A minibinder against a thioesterase domain-containing protein from Bacillota

A surface built from helices, strands and loops poses a mixed chemical problem: a partner has to cover nonpolar side chains while compensating the charges and backbone groups that it removes from water. The site on this target, a thioesterase domain-containing protein from Bacillota, was of that kind, and a 76-residue minibinder met it with two helices and their adjoining loops.

Target sequence: MGNRESFEANMRRRIEAIRHMSDHSIFNELRGTIIDYNYDKKSLTMEFYAGDFHRNGFNIMFGGSLVGMFDITFGTLTSGLGDYDIAPTVQLSTSFLKGIPIGSTVTVKVEAVSTGKTIMNFMGKAFVGEELVGSATGIFKTPRPFKSYH

Starting binder sequence: MSFFEGLTEEEKAELLKVARRLREELARLYKEKHGKPPPASLMFRFFHEAMELYRTSPDFEKASEKLIEKYLEEPR

Predicted starting complex, target first:
Amino acid sequence: MGNRESFEANMRRRIEAIRHMSDHSIFNELRGTIIDYNYDKKSLTMEFYAGDFHRNGFNIMFGGSLVGMFDITFGTLTSGLGDYDIAPTVQLSTSFLKGIPIGSTVTVKVEAVSTGKTIMNFMGKAFVGEELVGSATGIFKTPRPFKSYH
Amino acid sequence: MSFFEGLTEEEKAELLKVARRLREELARLYKEKHGKPPPASLMFRFFHEAMELYRTSPDFEKASEKLIEKYLEEPR
Repeated sequence: MGNRESFEANMRRRIEAIRHMSDHSIFNELRGTIIDYNYDKKSLTMEFYAGDFHRNGFNIMFGGSLVGMFDITFGTLTSGLGDYDIAPTVQLSTSFLKGIPIGSTVTVKVEAVSTGKTIMNFMGKAFVGEELVGSATGIFKTPRPFKSYH
Repeated sequence: MSFFEGLTEEEKAELLKVARRLREELARLYKEKHGKPPPASLMFRFFHEAMELYRTSPDFEKASEKLIEKYLEEPR
């Protein structure tokens, strides 16, 4: 498990590293901007754009893109709290509350509900403006913090 | 560098407000020129550059106009 200093350093590194990621993955169209984070609350806010590649047949964002936005946001928070590069997804459950028009900004706010040695549990909400458009829960694996102690 | 480092909550809110307005302006102009909304990858790069310009440019209004022009031309 990390601490406040390692968490904040992880977030700064992620902001910087995202500029150099490969453009040949689905993450190219699922990149999020870290807007806010708080170690004491175990929380992270990321912002995504529902771009043209996310469209379904009605100019509405494909539901799988929202699942991906939650997955990325939960994984980013897990990695920061555990001070890892990668945090594998164990389970992700998403509720699709309202269609998200293409061209929308999607704000994803997540927090850790519990943190353990090997798993972390999360809850999250997604907004377009003030409108709640989705919610999720997630379980992520955090192996013992071997990166910090080897 | 963190775009928000050293900013009060009020300054951060103003930065985001300005950058989001520019994002909306680019999205509108991009759709007018190309007939479709921009890809998220383009908008991500634009948004980050807009926030950086807000913090660093002595003439943000002019710099932001040039940034919009750059991104309107990029997707071919």

Every structure here was modeled, and every verdict on binding was a prediction drawn from the modeled interface, not a measurement.

Step 1. The starting binder, as the first working design, received F4Q and A40Y. Its Phe4 had rested on target Ile35, and its Ala40 against target Glu29 and Tyr49. The pair was predicted to come out far behind the working design and was dropped. No reliable binding geometry emerged, so lost nonpolar contact and crowding at position 40 remained only possible causes.

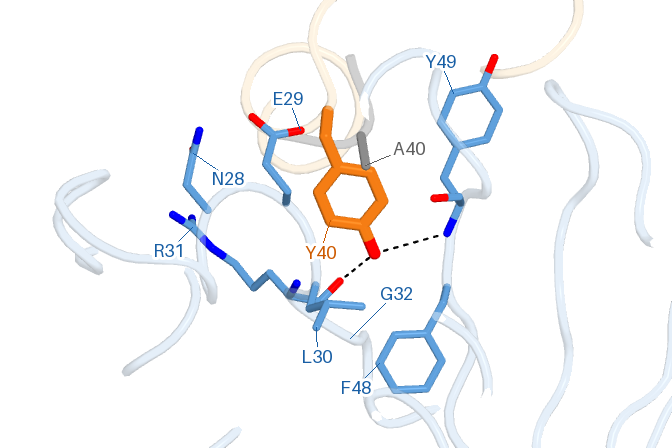
A40Y near target Glu29, Arg31 and Tyr49, with the old side chain gray, the new one orange and target residues blue. In every panel, a dashed line is a polar contact in that particular model; the text goes by what most predictions agree on, which may be fewer bonds.

Step 2. R23E and F47R were combined. Binder Arg23 had formed a salt bridge with target Glu47 and a hydrogen bond with target Thr105, while binder Phe47 lay on target Thr33. Once the edits were introduced, the predicted interaction weakened, and neither was kept. The new Arg47 took over the salt bridge, but Glu23 only grazed Thr105. Relocating the positive charge apparently did not repay what was lost.

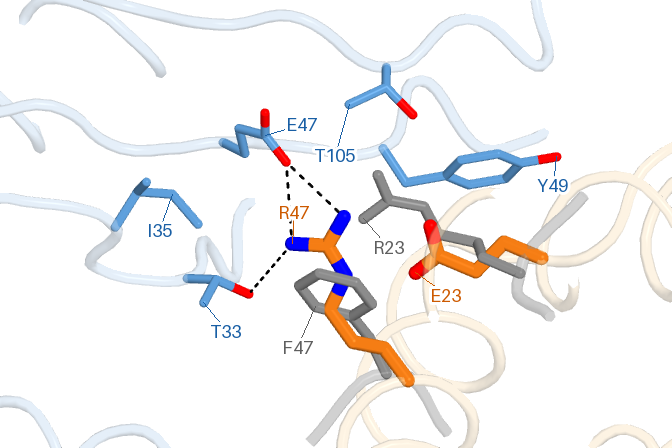
R23E and F47R with target Thr33, Glu47 and Thr105.

Step 3. F3Y added a hydroxyl to binder Phe3, a loop residue lying against target Ile15 and Arg19. With this edit, the binder was predicted to grip the target better, and it became the working design. Tyr3 touched target Ile15 and Thr33 and hydrogen-bonded to the backbone of target Ile34. The hydroxyl probably supplied a polar anchor while the ring continued to cover nonpolar surface.

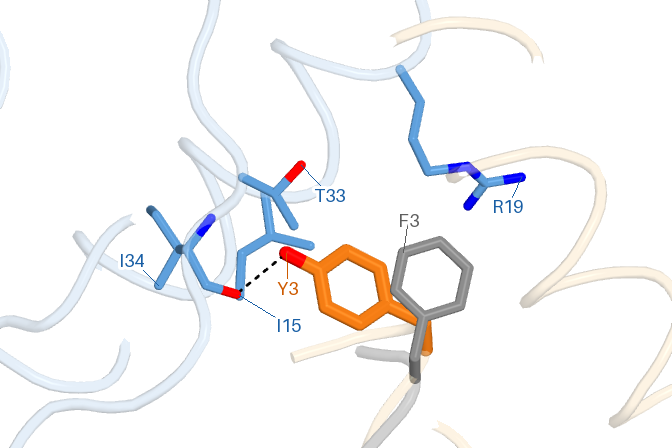
F3Y with target Ile15, Arg19, Thr33 and Ile34.

Step 4. S41N altered the binder's second helix, where Ser41 had touched target Asn28 and hydrogen-bonded to target Glu29. The edit seemed inconsequential for predicted binding and was not adopted. Asn41 bonded to target Arg31 in place of Glu29, and binder Pro38 lost its backbone bond to target Asp52. Gains and losses presumably balanced.

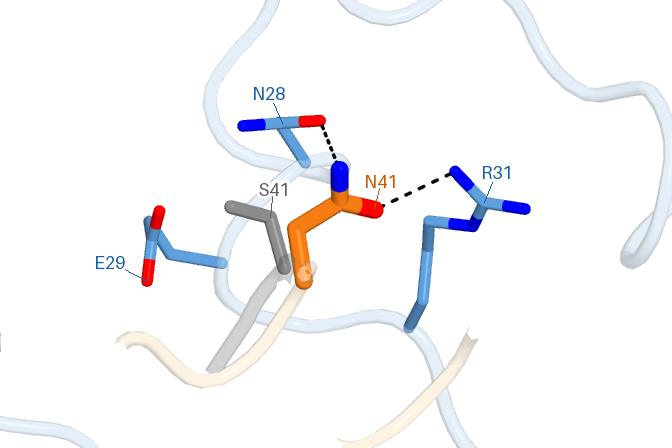
S41N with target Asn28, Glu29 and Arg31.

Step 5. S41K put a long, positive side chain in place of the same serine, beside target Asn28 and Glu29. In the prediction it fell behind the working design, and serine stayed. Lys41 made a backbone bond with Asn28 but no salt bridge with Glu29, so the serine's hydrogen bonds seem to have been surrendered for too little.

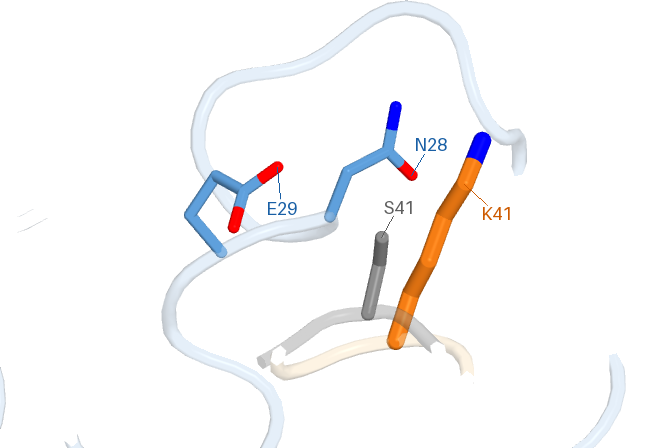
S41K with target Asn28 and Glu29.

Step 6. S2Q and P37V changed two binder loops. Ser2 had only brushed target Ile15 and Glu16, and Pro37 had rested on target Ile102. Once both were introduced, the computed interaction strengthened, and both entered the working design. Val37 lay against target Asp52 and Gly103, while Gln2 still made only glancing contact. A better seating of the loop between the helices was plausible, although neither edit was tested alone here.

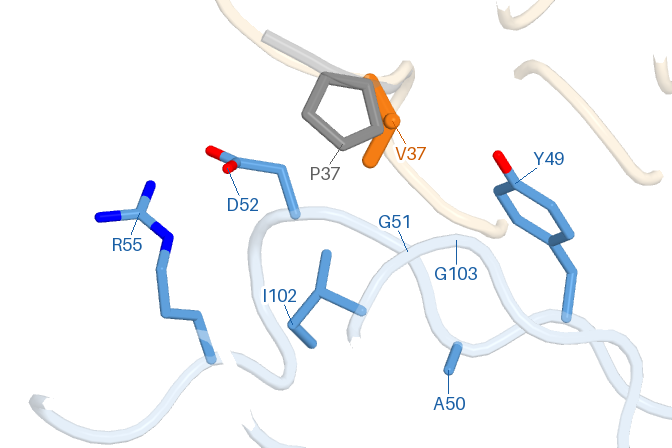
P37V with target Asp52, Ile102 and Gly103.

Step 7. K36E and F44R came together. Binder Lys36 had paired with target Asp52, and binder Phe44, on the second helix, had covered target Ile18, Arg31 and Gly32. With these edits, the modeled grip was worse, and they were discarded. Glu36 reached target Arg55 and Arg44 found hydrogen bonds, but each sat near a like charge, Asp52 and Arg31 respectively. Repulsion or the missing ring could have outweighed the new bonds.

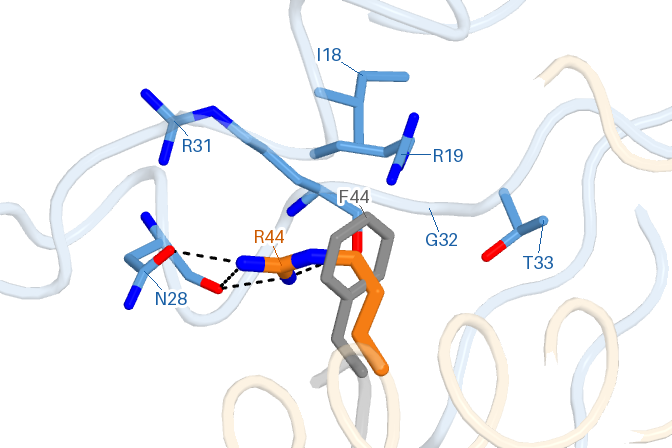
F44R with target Ile18, Asn28, Arg31 and Gly32.

Step 8. Y3Q and A40W replaced binder Tyr3, which had engaged target Ile15, Thr33 and Ile34, and binder Ala40, which had sat against target Glu29. The pair appeared strongly unfavorable to predicted binding and was rejected. The binder could not be placed with confidence. Removing an aromatic anchor and forcing a large ring into an alanine's space were both credible causes.

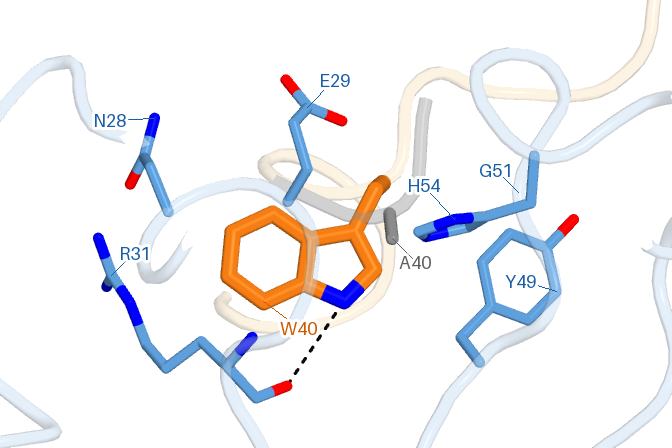
A40W with target Glu29, Arg31, Tyr49 and His54.

Step 9. Q2L made binder position 2 nonpolar, where glutamine had skimmed target Ile15, Glu16 and Arg19. It was predicted to come out level with the working design, which retained glutamine. Leu2 settled against target Arg12, Ile15 and Glu16, but covering this largely charged patch with hydrocarbon apparently brought little net benefit.

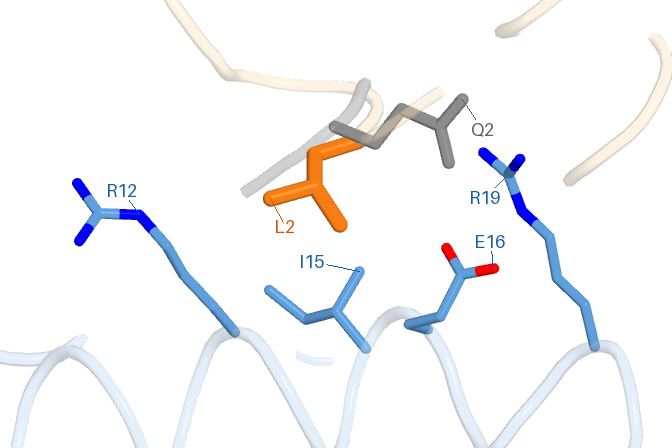
Q2L with target Arg12, Ile15, Glu16 and Arg19.

Step 10. L16R placed a charge on the binder's first helix, where Leu16 had lain against target Ile35. Once it was introduced, the predicted interaction weakened greatly, and leucine was retained. Arg16 scarcely reached Ile35, and binder Tyr3 lost its contacts with target Ile15, Thr33 and Ile34. The nonpolar pairing may therefore have helped to position the binder's N-terminal loop as well.

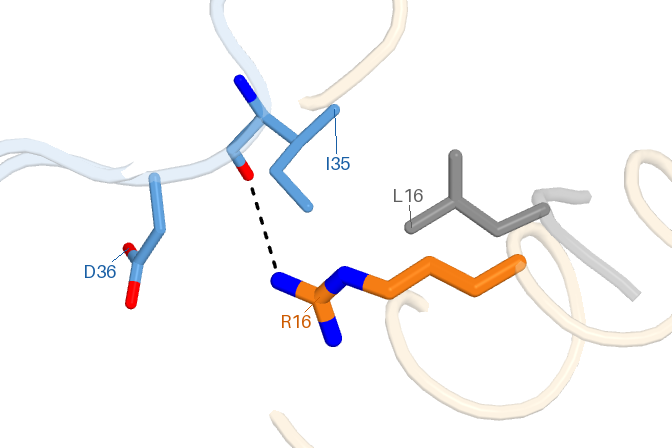
L16R with target Ile35 and Asp36.

Step 11. K36S was joined with S41N. Binder Lys36 had formed a salt bridge with target Asp52, and binder Ser41 had engaged target Asn28 and Glu29. With both edits, the binder was expected to grip better, and both were carried forward. Ser36 still touched Asp52, while Asn41 made backbone bonds with Asn28 and Glu29 and a hydrogen bond to target Arg31. Farther away, binder Gln2 gained a bond to target Glu16. Since S41N alone had been neutral in an earlier design, the gain may have come from K36S or from the combination.

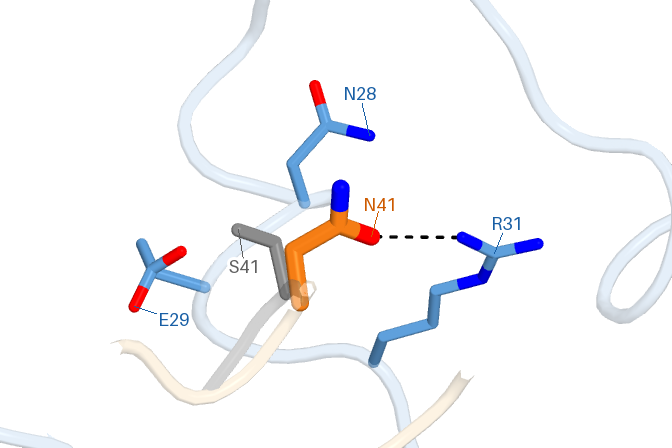
S41N, made alongside K36S, with target Asn28, Glu29 and Arg31.

Step 12. Q2G was paired with F47R. Binder Gln2 by now hydrogen-bonded to target Glu16 and the backbone of target Arg12, whereas binder Phe47 only grazed target Thr33 and Glu47. The pair seemed highly unfavorable to modeled binding and was set aside. Arg47 bonded to both of those neighbors, but Gly2 held no lasting contact and binder Tyr3 lost its bond to target Ile34. A loosened N-terminal loop was a possible cause, though Arg47 could have shared the blame.

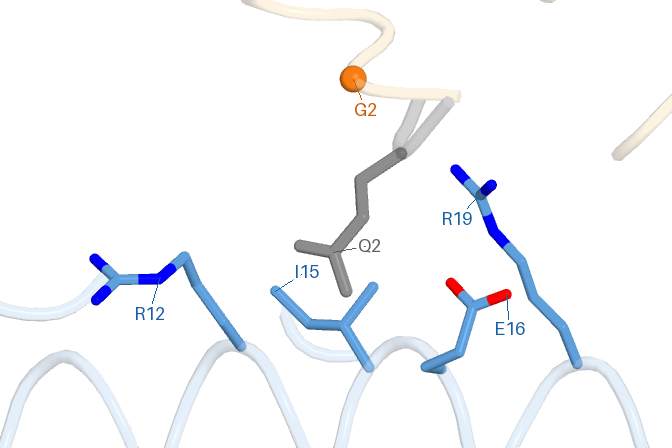
Q2G with target Arg12, Ile15 and Glu16.

Step 13. Q2S restored the binder's original serine, where Gln2 had engaged target Arg12, Ile15 and Glu16. The reversion was predicted to trail the working design, so glutamine stayed. Ser2 made only faint contact with Ile15 and Glu16, and was probably too short to reproduce the glutamine's hydrogen bonds.

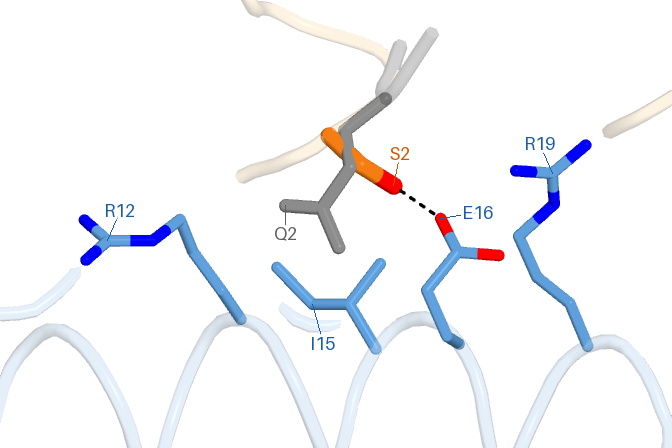
Q2S with target Arg12, Ile15 and Glu16.

Step 14. K12N shortened binder Lys12, which had reached from the first helix to the backbone of target Ile35 and the carboxylate of target Asp36. Once the edit was made, the computed interaction weakened sharply, and it was rejected. Asn12 found no steady partner, and binder Gln2 lost its hold on target Arg12 and Ile15. Lysine's length and charge likely let it secure backbone and side chain together.

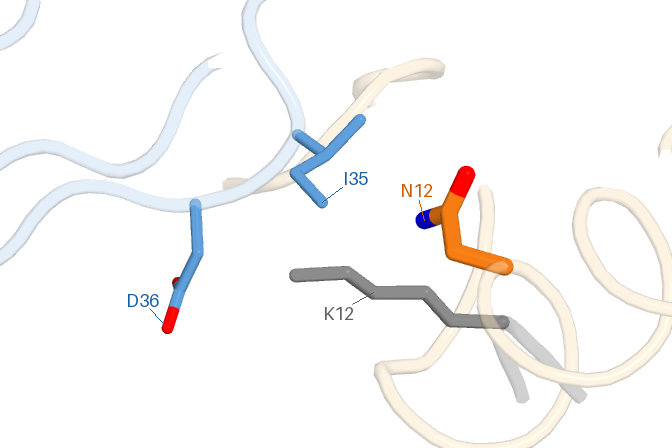
K12N with target Ile35 and Asp36.

Step 15. F44W enlarged binder Phe44, then in contact with target Ile18, Arg19, Arg31 and Gly32. With tryptophan, the predicted grip was far worse, and phenylalanine remained. Trp44 left Ile18 and Arg19 for target Thr33, Glu47, Phe48 and Tyr49, while binder Tyr3 lost its bond to target Ile34. The larger ring apparently could not occupy the original seat, and its broader contact did not compensate.

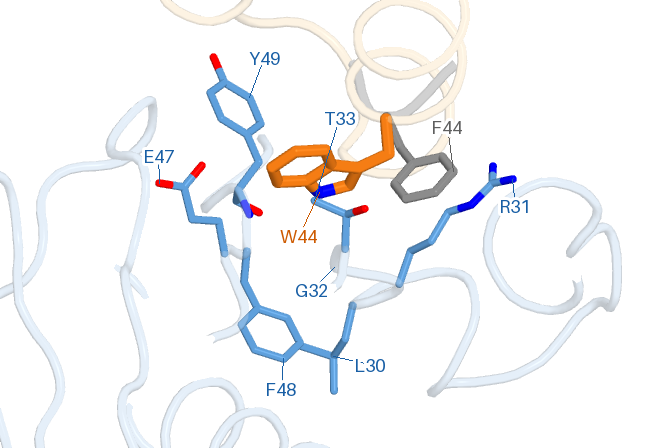
F44W with target Arg31, Gly32, Thr33, Phe48 and Tyr49.

Step 16. A40L and R76W changed binder Ala40, set against target Glu29, and the binder's terminal Arg76, which had formed a salt bridge with target Asp52. Together they appeared very unfavorable to predicted binding and were not kept. Leu40 touched target Glu29 and Tyr49 but lacked alanine's backbone bond to Glu29, and Trp76 had no stable contact. Either lost interaction could have contributed.

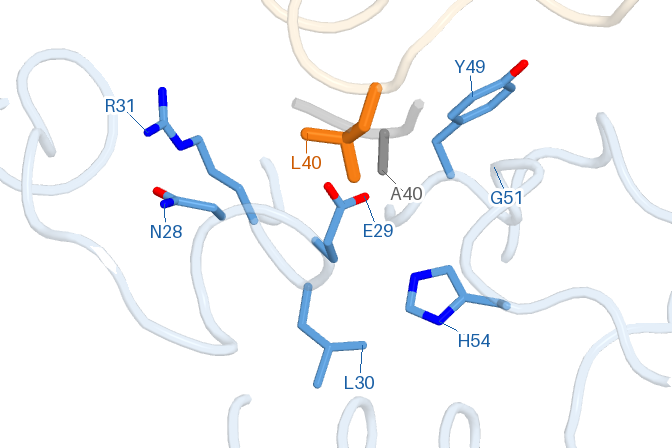
A40L with target Glu29, Arg31 and Tyr49.

Step 17. A40Y and N41H altered the start of the binder's second helix, where Ala40 had bonded to target Glu29, and Asn41 to target Asn28, Glu29 and Arg31. The variant was predicted to fall far behind the working design and was dropped. Tyr40 reached target Tyr49 and the Arg31 backbone, but His41 made no persistent contact. The bulky tyrosine may have displaced its neighbor, or histidine may itself have fitted poorly.

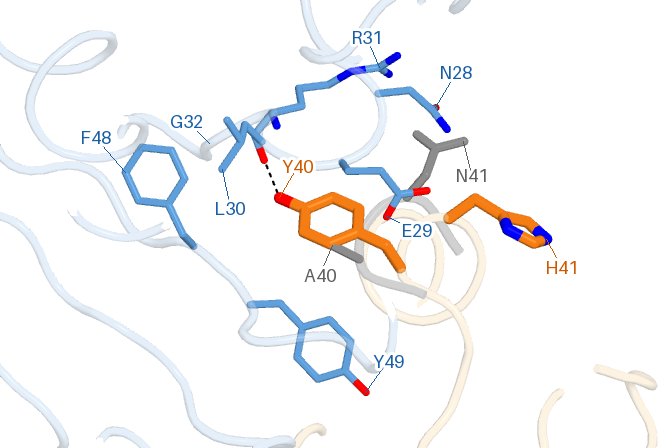
A40Y and N41H with target Asn28, Glu29, Arg31 and Tyr49.

Step 18. P38A removed the ring of binder Pro38, a loop residue whose backbone had bonded to that of target Asp52. Once alanine was introduced, the modeled interaction weakened, and proline was retained. The backbone bond survived, so the local contacts did not explain the result. A more flexible loop was one possibility.

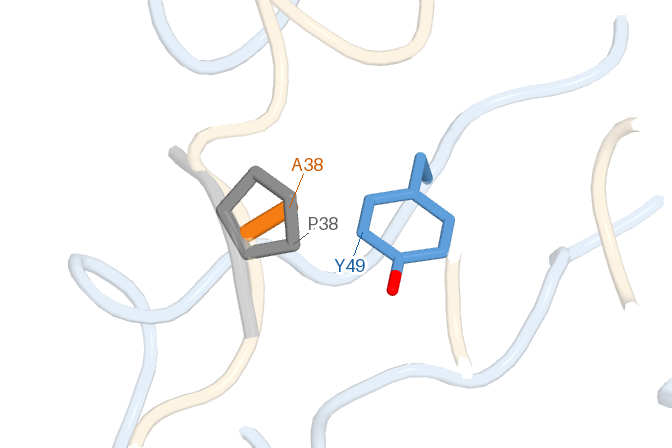
P38A with target Tyr49.

Step 19. F4L and F44P replaced binder Phe4, lying on target Ile35, and binder Phe44, lying on target Ile18, Arg19, Arg31 and Gly32. With these edits, the binder was predicted to grip worse, and neither was adopted. Leu4 touched target Ile34, Ile35 and Tyr37, whereas Pro44 met only target Arg31 and Tyr49. Lost aromatic packing and a proline within a helix were plausible costs, although the edits were not separated.

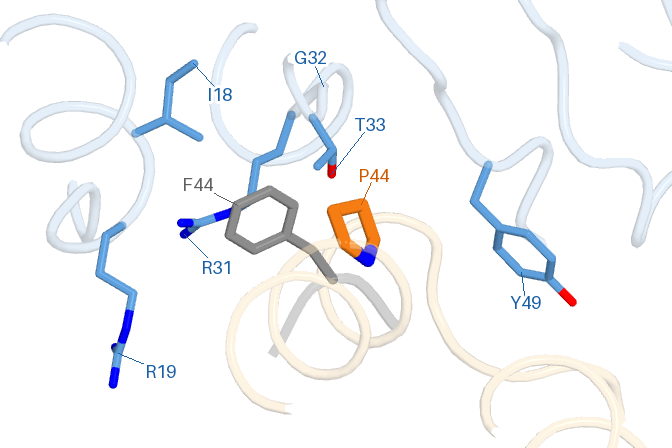
F44P with target Ile18, Arg19, Arg31 and Tyr49.

The best design was the one formed in step 11. It carried S2Q, F3Y, K36S, P37V and S41N, had a confidently modeled interface, and was predicted to bind far better than the starting binder.

Final binder sequence: MQYFEGLTEEEKAELLKVARRLREELARLYKEKHGSVPPANLMFRFFHEAMELYRTSPDFEKASEKLIEKYLEEPR

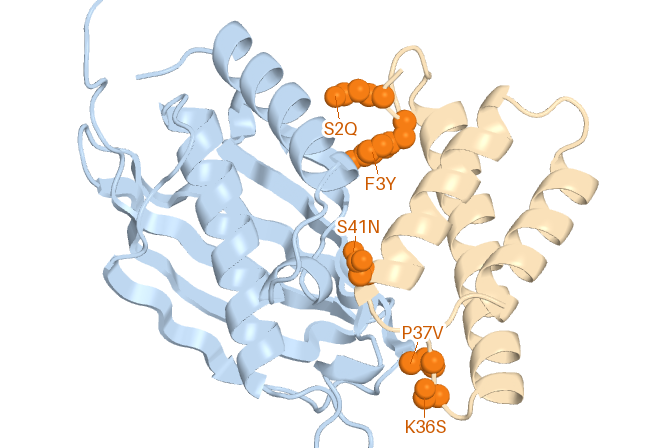
The whole final complex, with the target pale blue, the binder pale orange and the side chains that differ from the start as orange spheres.

For this target, the predictions favored a binder anchored along the strand from target Thr33 to Asp36. Single edits gave the clearest evidence: binder position 3 did better with a tyrosine that bonded to the Ile34 backbone, position 12 with a long, positive lysine reaching Ile35 and Asp36, and position 16 with a nonpolar leucine on Ile35. Binder position 44 favored a ring the size of phenylalanine over target Ile18 and Gly32. At binder position 2, glutamine surpassed serine, though leucine had matched it in an earlier design, and at position 38 proline surpassed alanine.

Paired edits gave less certain support to the binder's small Ala40 beside target Glu29, its Arg23 opposite target Glu47, its Phe4 on target Ile35, and its Ser36 and Val37 beside target Asp52. Binder position 41 accepted a compact polar residue, serine or asparagine, but fared worse with lysine. The predictions disfavored variants with bulk at binder position 40, a charge at 16, a shortened side chain at 12, or like charges facing each other, and new contacts seldom made up for disturbing an existing anchor.